# Tuning a minibinder against a putative Se/S carrier protein

The target was a putative Se/S carrier protein-like domain-containing protein from Bacillota, possibly just one domain of it.

Target sequence: MSMEQQEKLNYYILFETYTQGMALYDLLREEKIPARISPAPRVLQKEVGCGMSLLLQPEDVERARACISRHQAAYHSIAALPCQIRPKRDRFC

Starting minibinder, 63 residues: SEERVERVFSEVFFYLVDNGLIHSSREFRRAYKIFLRLVRTGRDRYLSVEELAEIIIEEIRAQ

A model of the two together, with the target as the first chain:
């Protein structure tokens, strides 16, 4: 990766169903943990059937994990990918 | 059937996002609720992804 641009990782919580995703989104919002609903990256869609993900900044991941654990919230996995700026899709998220 | 409904919504969701028709998590939540209503009334079995998306966006914008 270029030395002139720090690599920033986007963290995506992936789900088996939209019901799982919406339930966790509401929990994170109640606890004031920033998360954006985002299309699941195509490279990750091979592993899940649900097209939504929750996009987190790196600094919020541990709070999100704690929230998941406390509520025993259902999810599939959490994956990190290098940031790819696509204004239309990234803005939605 | 539950798996089919999830796949259909995924296609609708990507259509809405790719065409710049929804822009926020709030709009996504609304779109999902409208979609579930369309499923409950059977409309998803006879409409294309594009037709479902149009109904959804019209209802979001009517509010």
């Amino acid at each position: 990766m270029s030395m002139e641009q720090q690599e920033k990782l986007n963290y995506y919580i992936l789900f088996e169903t939209y019901t799982q995703g919406m339930a966790l989104y509401d929990l994170l919002r109640e606890e004031k943990i920033p998360a954006r609903i985002s299309p699941a990256p195509r490279v990750l869609q091979k592993e899940v059937g649900c097209g939504m993900s929750l996009l987190l900044q790196p600094e919020d991941v541990e709070r999100a994990r704690a929230c998941i654990s406390r509520h025993q919230a259902a999810y599939h996995s959490i994956a990190a990918l290098p940031c790819q700026i696509r204004p239309k899709r990234d803005r939605f998220c | 059937s539950e798996e089919r409904v999830e796949r259909v919504f995924s296609e609708v969701f990507f259509y809405l996002v790719d065409n710049g028709l929804i822009h926020s998590s709030r709009e996504f939540r609304r779109a999902y609720k409208i979609f579930l209503r369309l499923v409950r009334t059977g409309r998803d079995r006879y409409l294309s992804v594009e037709e479902l998306a149009e109904i959804i966006i019209e209802e979001i914008r009517a509010q």

The site on the target combined a helical face bearing Y18, M22, Y25 and D26, a strand from R36 to P39, and the neighbouring R42, Q45, G51 and M52. The binder met it with its first two helices and their connecting loop. All structures were predicted, and the outcomes were computed from their interfaces rather than measured.

## H23E

Binder loop residue H23 only grazed target F92. H23E had no appreciable effect on predicted binding and was not kept. The glutamate formed a salt bridge with target R91 and a backbone hydrogen bond to target R36, gains perhaps offset by binder I22 losing its packing against target F92.

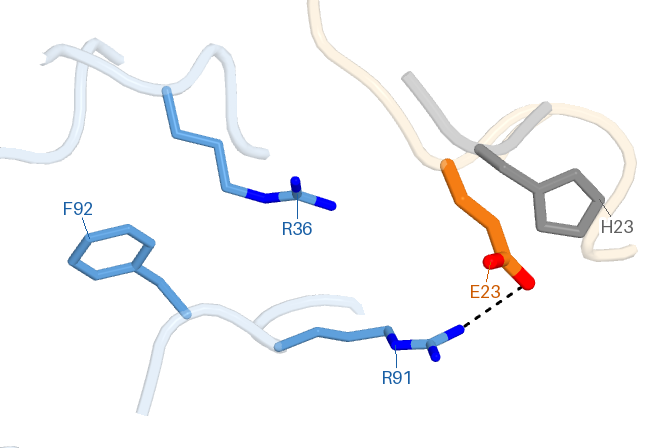
H23E, with the old side chain gray, the new one orange, and target R36, R91 and F92 blue. These views use one predicted model apiece and draw its polar contacts as dashes; the text follows the consensus of the predictions, so the two can differ.

## S25D

Binder S25, also in the loop, lay against target Y25 and I37 and hydrogen-bonded to the latter's backbone. With S25D in place, the binder was predicted to far outperform the starting design, and it became the best design so far. Aspartate kept those contacts, added a hydrogen bond to target Y25 and packed against target R36, whose positive charge probably suited a carboxylate. Binder S10 also gained a hydrogen bond to the target G51 backbone.

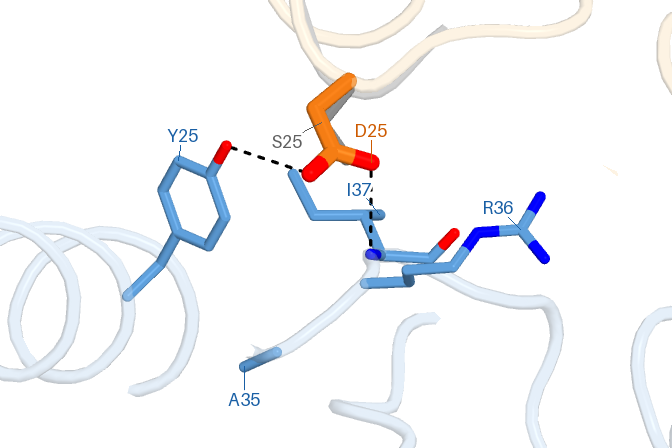
S25D with target Y25, A35, R36 and I37.

## F14Q

In the binder's first helix, F14 rested on target P39, Q45 and G51. The F14Q mutant was expected to bind more weakly than the best design so far. Glutamine merely brushed the surface, suggesting that a flexible polar chain could not replace the ring's broad packing face.

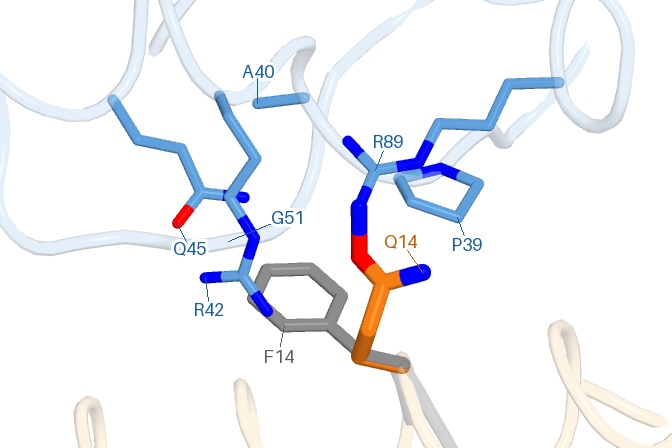
F14Q with target P39, R42, Q45 and G51.

## F13H

Binder F13 covered target S38, P39 and G51. Predicted binding strength for F13H was lower than for the best design so far. Histidine held the first two but lost target G51, while binder S10 traded its hydrogen bonds to target Y18 and G51 for one to target Q45. The smaller, more polar ring probably filled this patch less well.

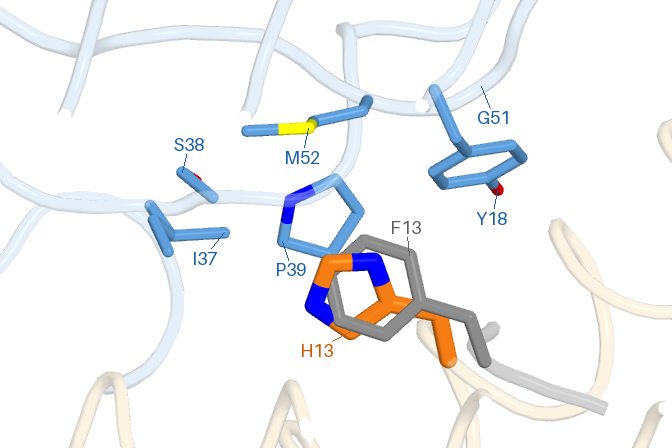
F13H with target S38, P39, G51 and M52.

## F13L

Leucine replaced the same binder ring over target S38, P39 and G51. In the model, the F13L form gripped the target much less tightly. Leucine retained only target P39, and new contacts with target K88 and R89 elsewhere did not compensate. Hydrophobicity without a flat ring seemed insufficient.

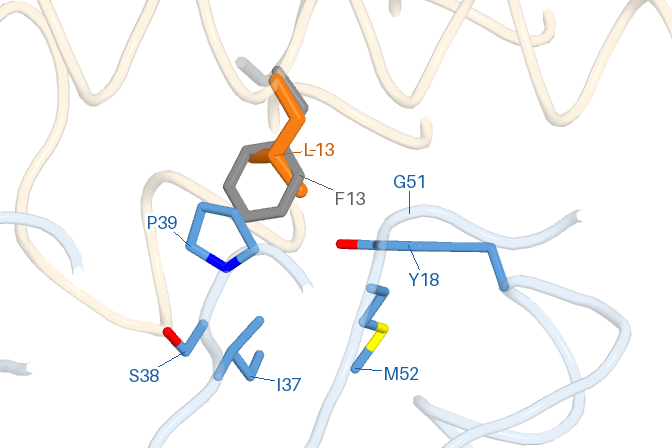
F13L beside target S38, P39, G51 and M52.

## F14H

Histidine took the place of binder F14, which contacted target P39, Q45 and G51. What F14H did to predicted binding was weaken it. The new ring lay against target P39 and R42 and hydrogen-bonded to the target A40 backbone, apparently a poor exchange for packing on target Q45 and G51.

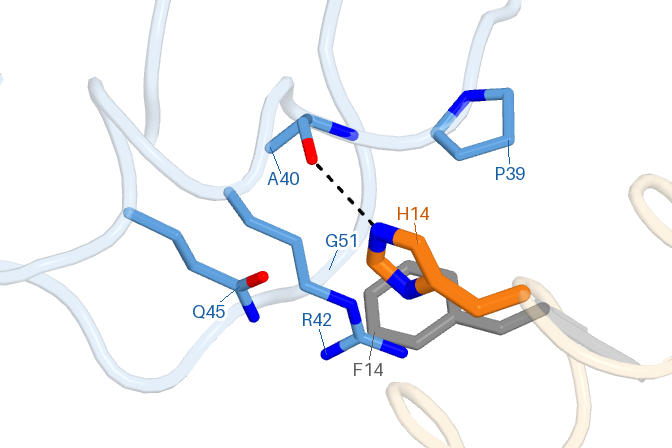
F14H with target P39, A40, R42, Q45 and G51.

## V17I

Further along the first helix, binder V17 touched target P39 and R91. V17I sharply weakened predicted binding. Isoleucine contacted target P39 and F92, and binder D18 gained a salt bridge with target R89. These contacts did not explain so large a loss.

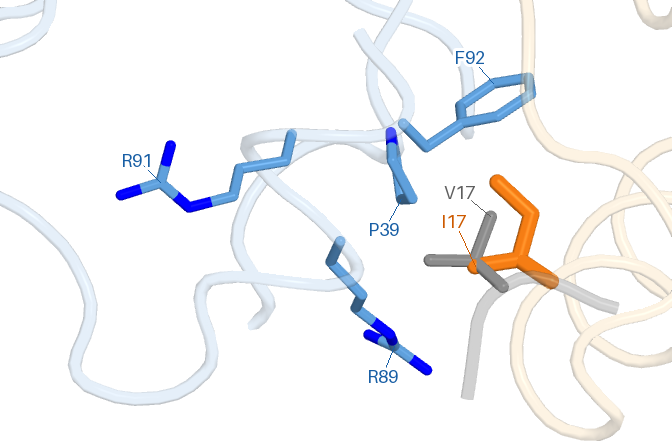
V17I with target P39, R89, R91 and F92.

## F9M

Binder F9 leaned on target Y18. With F9M in place, the binder was predicted to fall far short of the best design so far. Methionine still reached that tyrosine, but the pose shifted, binder S10 lost its hydrogen bonds to target Y18 and G51, and binder F13 left target S38. The rigid ring may have held the helix in register.

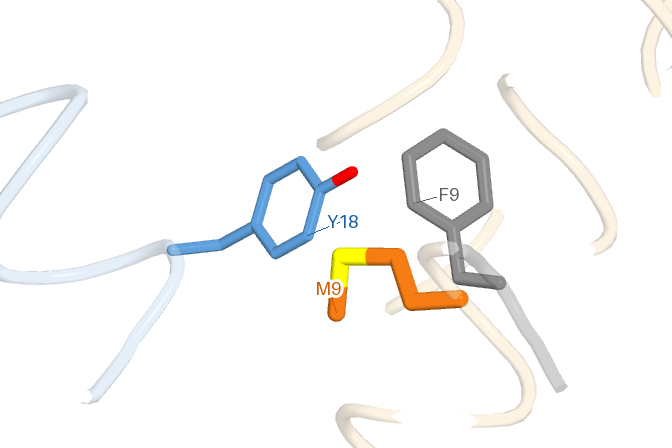
F9M beside target Y18.

## N19E

Binder N19 had no consistent partner on the target. The N19E mutant was expected to bind on par with the best design so far and was not retained. Glutamate likewise found no steady contact. Salt bridges appeared from binder D18 and D25 to target R89 and R36, respectively, without evident benefit.

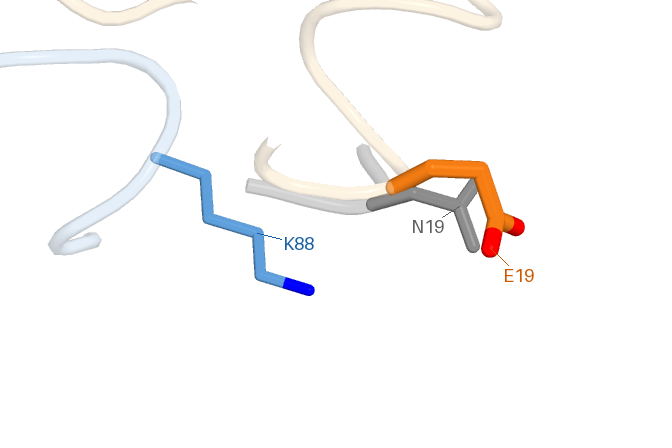
N19E with target K88.

## I22V

In the binder loop, I22 made only glancing contact with target R91. Computed binding strength for I22V was far lower than for the best design so far. Valine had no stable target contact, and binder S10 and F13 both lost their hold on target G51. Isoleucine may have supported the binding face from within.

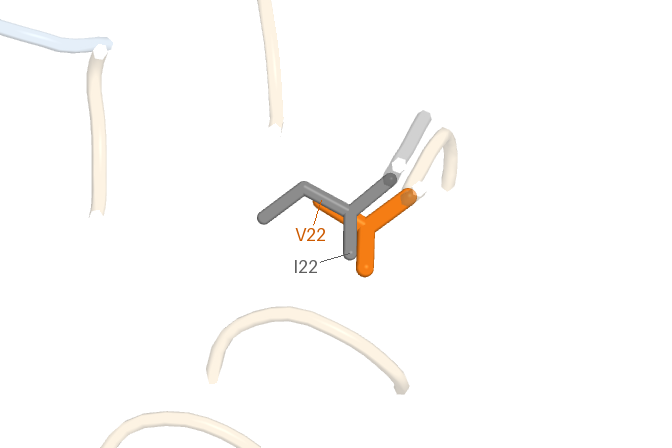
I22V, with no target residue near enough to draw.

## D18G

Binder D18, late in the first helix, had no persistent target contact in the best design so far. The D18G form was predicted to grip far less tightly. It could not be placed reliably on the target; glycine's flexibility may have destabilized the helix.

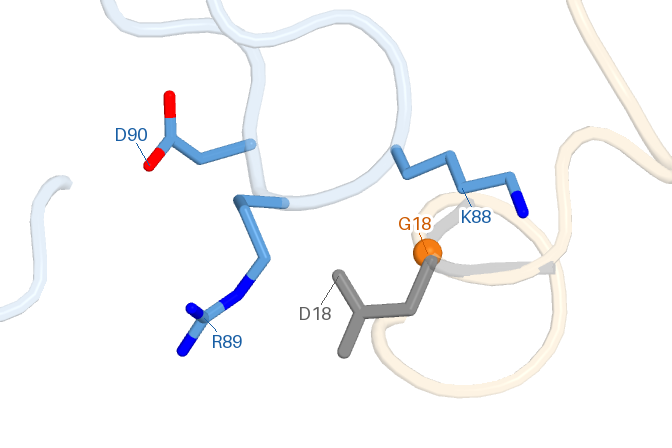
D18G laid onto the earlier design's pose, with target K88, R89 and D90.

## F28W

From the second helix, binder F28 nestled among target Y18, M22, I37 and M52. The predicted effect of F28W was to weaken binding greatly. No trustworthy bound arrangement emerged, plausibly because the indole was too large for this hydrophobic pocket.

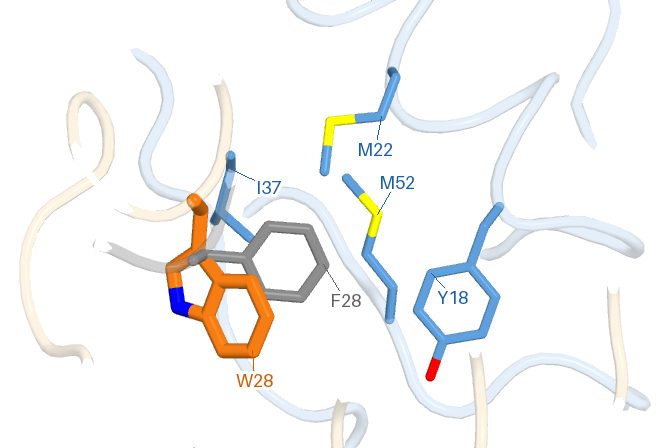
F28W with target Y18, M22, I37 and M52.

## E6D

Early in the first helix, binder E6 touched target T17 and Y18 and hydrogen-bonded to the latter's backbone. E6D greatly improved predicted binding and was carried forward alongside S25D. Aspartate preserved the interactions with target Y18, while binder E2 gained packing on target T17 and binder F13 on target M52. The shorter side chain may have let the helix settle closer.

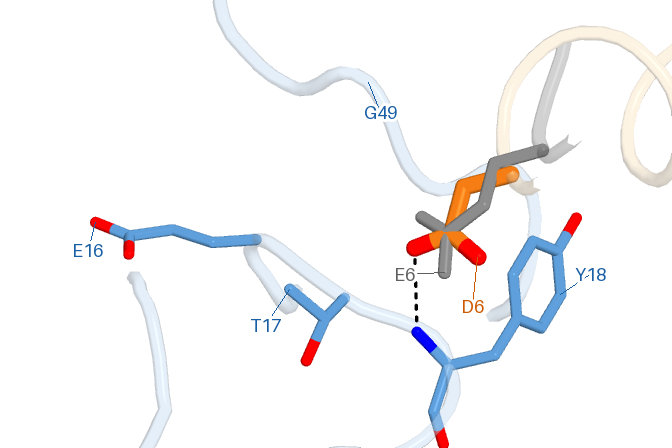
E6D with target E16, T17, Y18 and G49.

## D25S

Binder D25, which contacted target Y25, R36 and I37, was changed back to serine. With D25S in place, the binder was predicted to substantially underperform the best design so far. Serine kept the hydrogen bond to the target I37 backbone but lost the one to target Y25 and the packing on target R36. Aspartate's advantage thus appeared to persist alongside E6D.

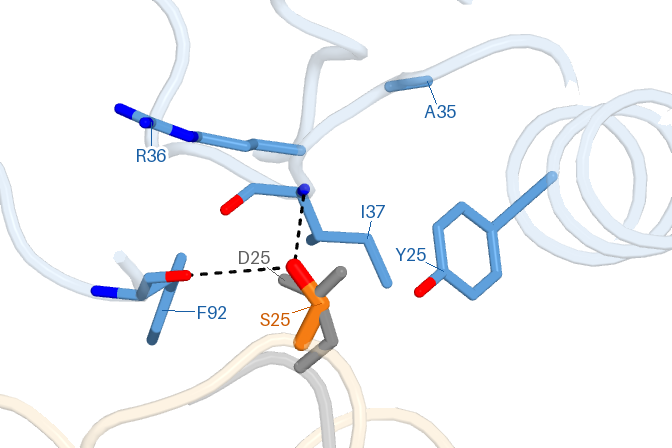
D25S with target Y25, R36, I37 and F92.

## F13M

Binder F13 now contacted target S38, P39, G51, M52 and F92. The F13M mutant was expected to bind far more weakly than the best design so far. Its placement was too uncertain to read contacts from, but histidine's milder penalty relative to leucine and methionine suggested a need for an aromatic ring.

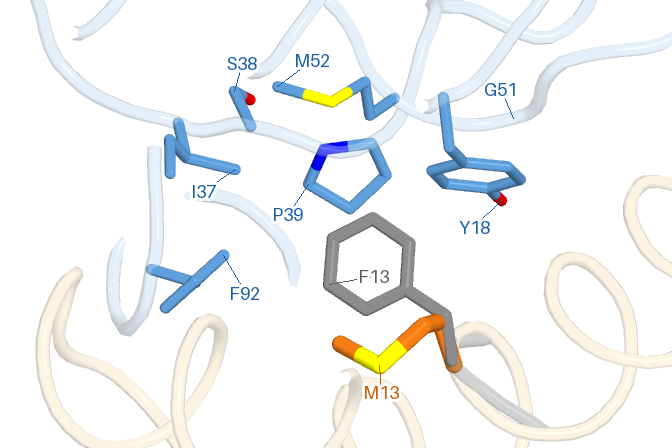
F13M laid onto the earlier design's pose, with target S38, P39, G51, M52 and F92.

## S24P

Binder loop residue S24 skimmed target F92. Predicted binding strength for S24P was higher than for the best design so far, and the substitution joined E6D+S25D. Proline packed against target P39, although binder D25 lost its packing on target Y25. The new nonpolar contact and a stiffer loop may both have helped.

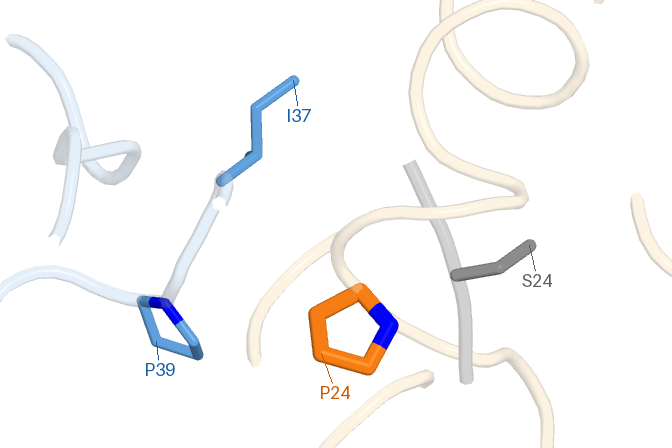
S24P, with the old binder laid onto the new pose, beside target I37 and P39.

## F14Y

This substitution added a hydroxyl to binder F14, still seated on target P39, Q45 and G51. The F14Y form was modelled as gripping much less tightly. Like histidine, tyrosine contacted target P39 and R42 and hydrogen-bonded to the target A40 backbone. Satisfying the polar group may have drawn the ring away from target Q45 and G51.

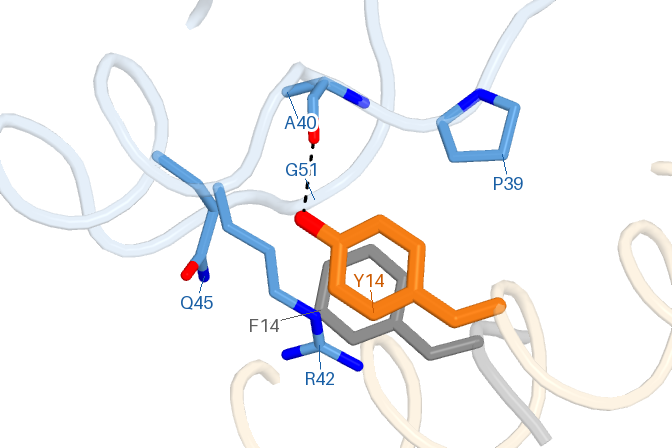
F14Y with target P39, A40, R42, Q45 and G51.

## S10D

Binder S10 hydrogen-bonded to target Y18 and the target G51 backbone. What S10D did to predicted binding was weaken it severely. Aspartate kept both partners, and binder R7 gained a hydrogen bond to the target G49 backbone, so the contacts offered no clear explanation. Partly burying a charge may have been costly.

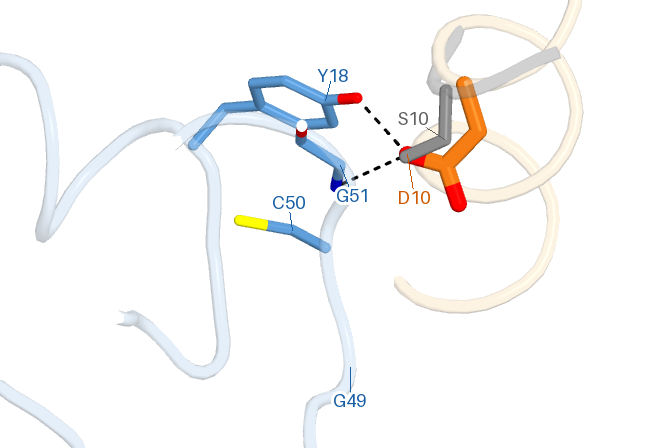
S10D with target Y18, G49, C50 and G51.

## E6D+S24P+S25D

The best design overall carried E6D+S24P+S25D. It had a confidently modelled interface and was predicted to bind far better than the starting design.

Final sequence: SEERVDRVFSEVFFYLVDNGLIHPDREFRRAYKIFLRLVRTGRDRYLSVEELAEIIIEEIRAQ

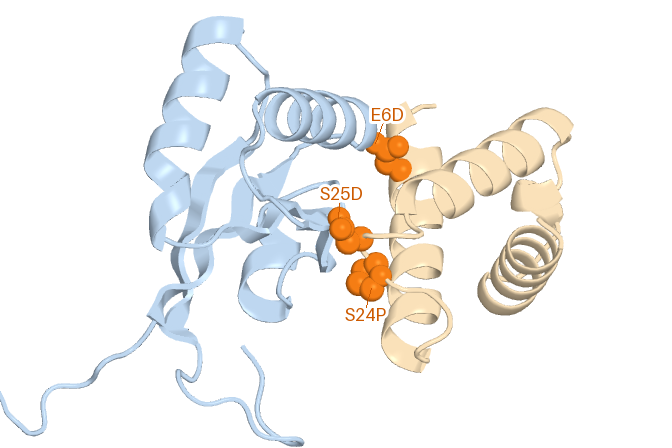
The final complex, with the target pale blue, the binder pale orange and the side chains that differ from the start as orange spheres.

The predictions favored a binder with a phenylalanine core: F9 against target Y18, F13 and F14 over target P39 and G51, and F28 among target Y18, M22, I37 and M52. Around it they preferred short polar side chains: binder D6 at the target Y18 backbone, neutral S10 bridging target Y18 and G51, and D25 beside target Y25 and R36. Proline suited binder position 24, against target P39.

They argued against aliphatic, polar or larger replacements for those rings wherever tried, a negative charge at binder position 10, glycine at 18, and even the conservative V17I and I22V. Extra peripheral salt bridges brought no predicted gain; the target seemed to reward close aromatic packing and well-placed hydrogen bonds.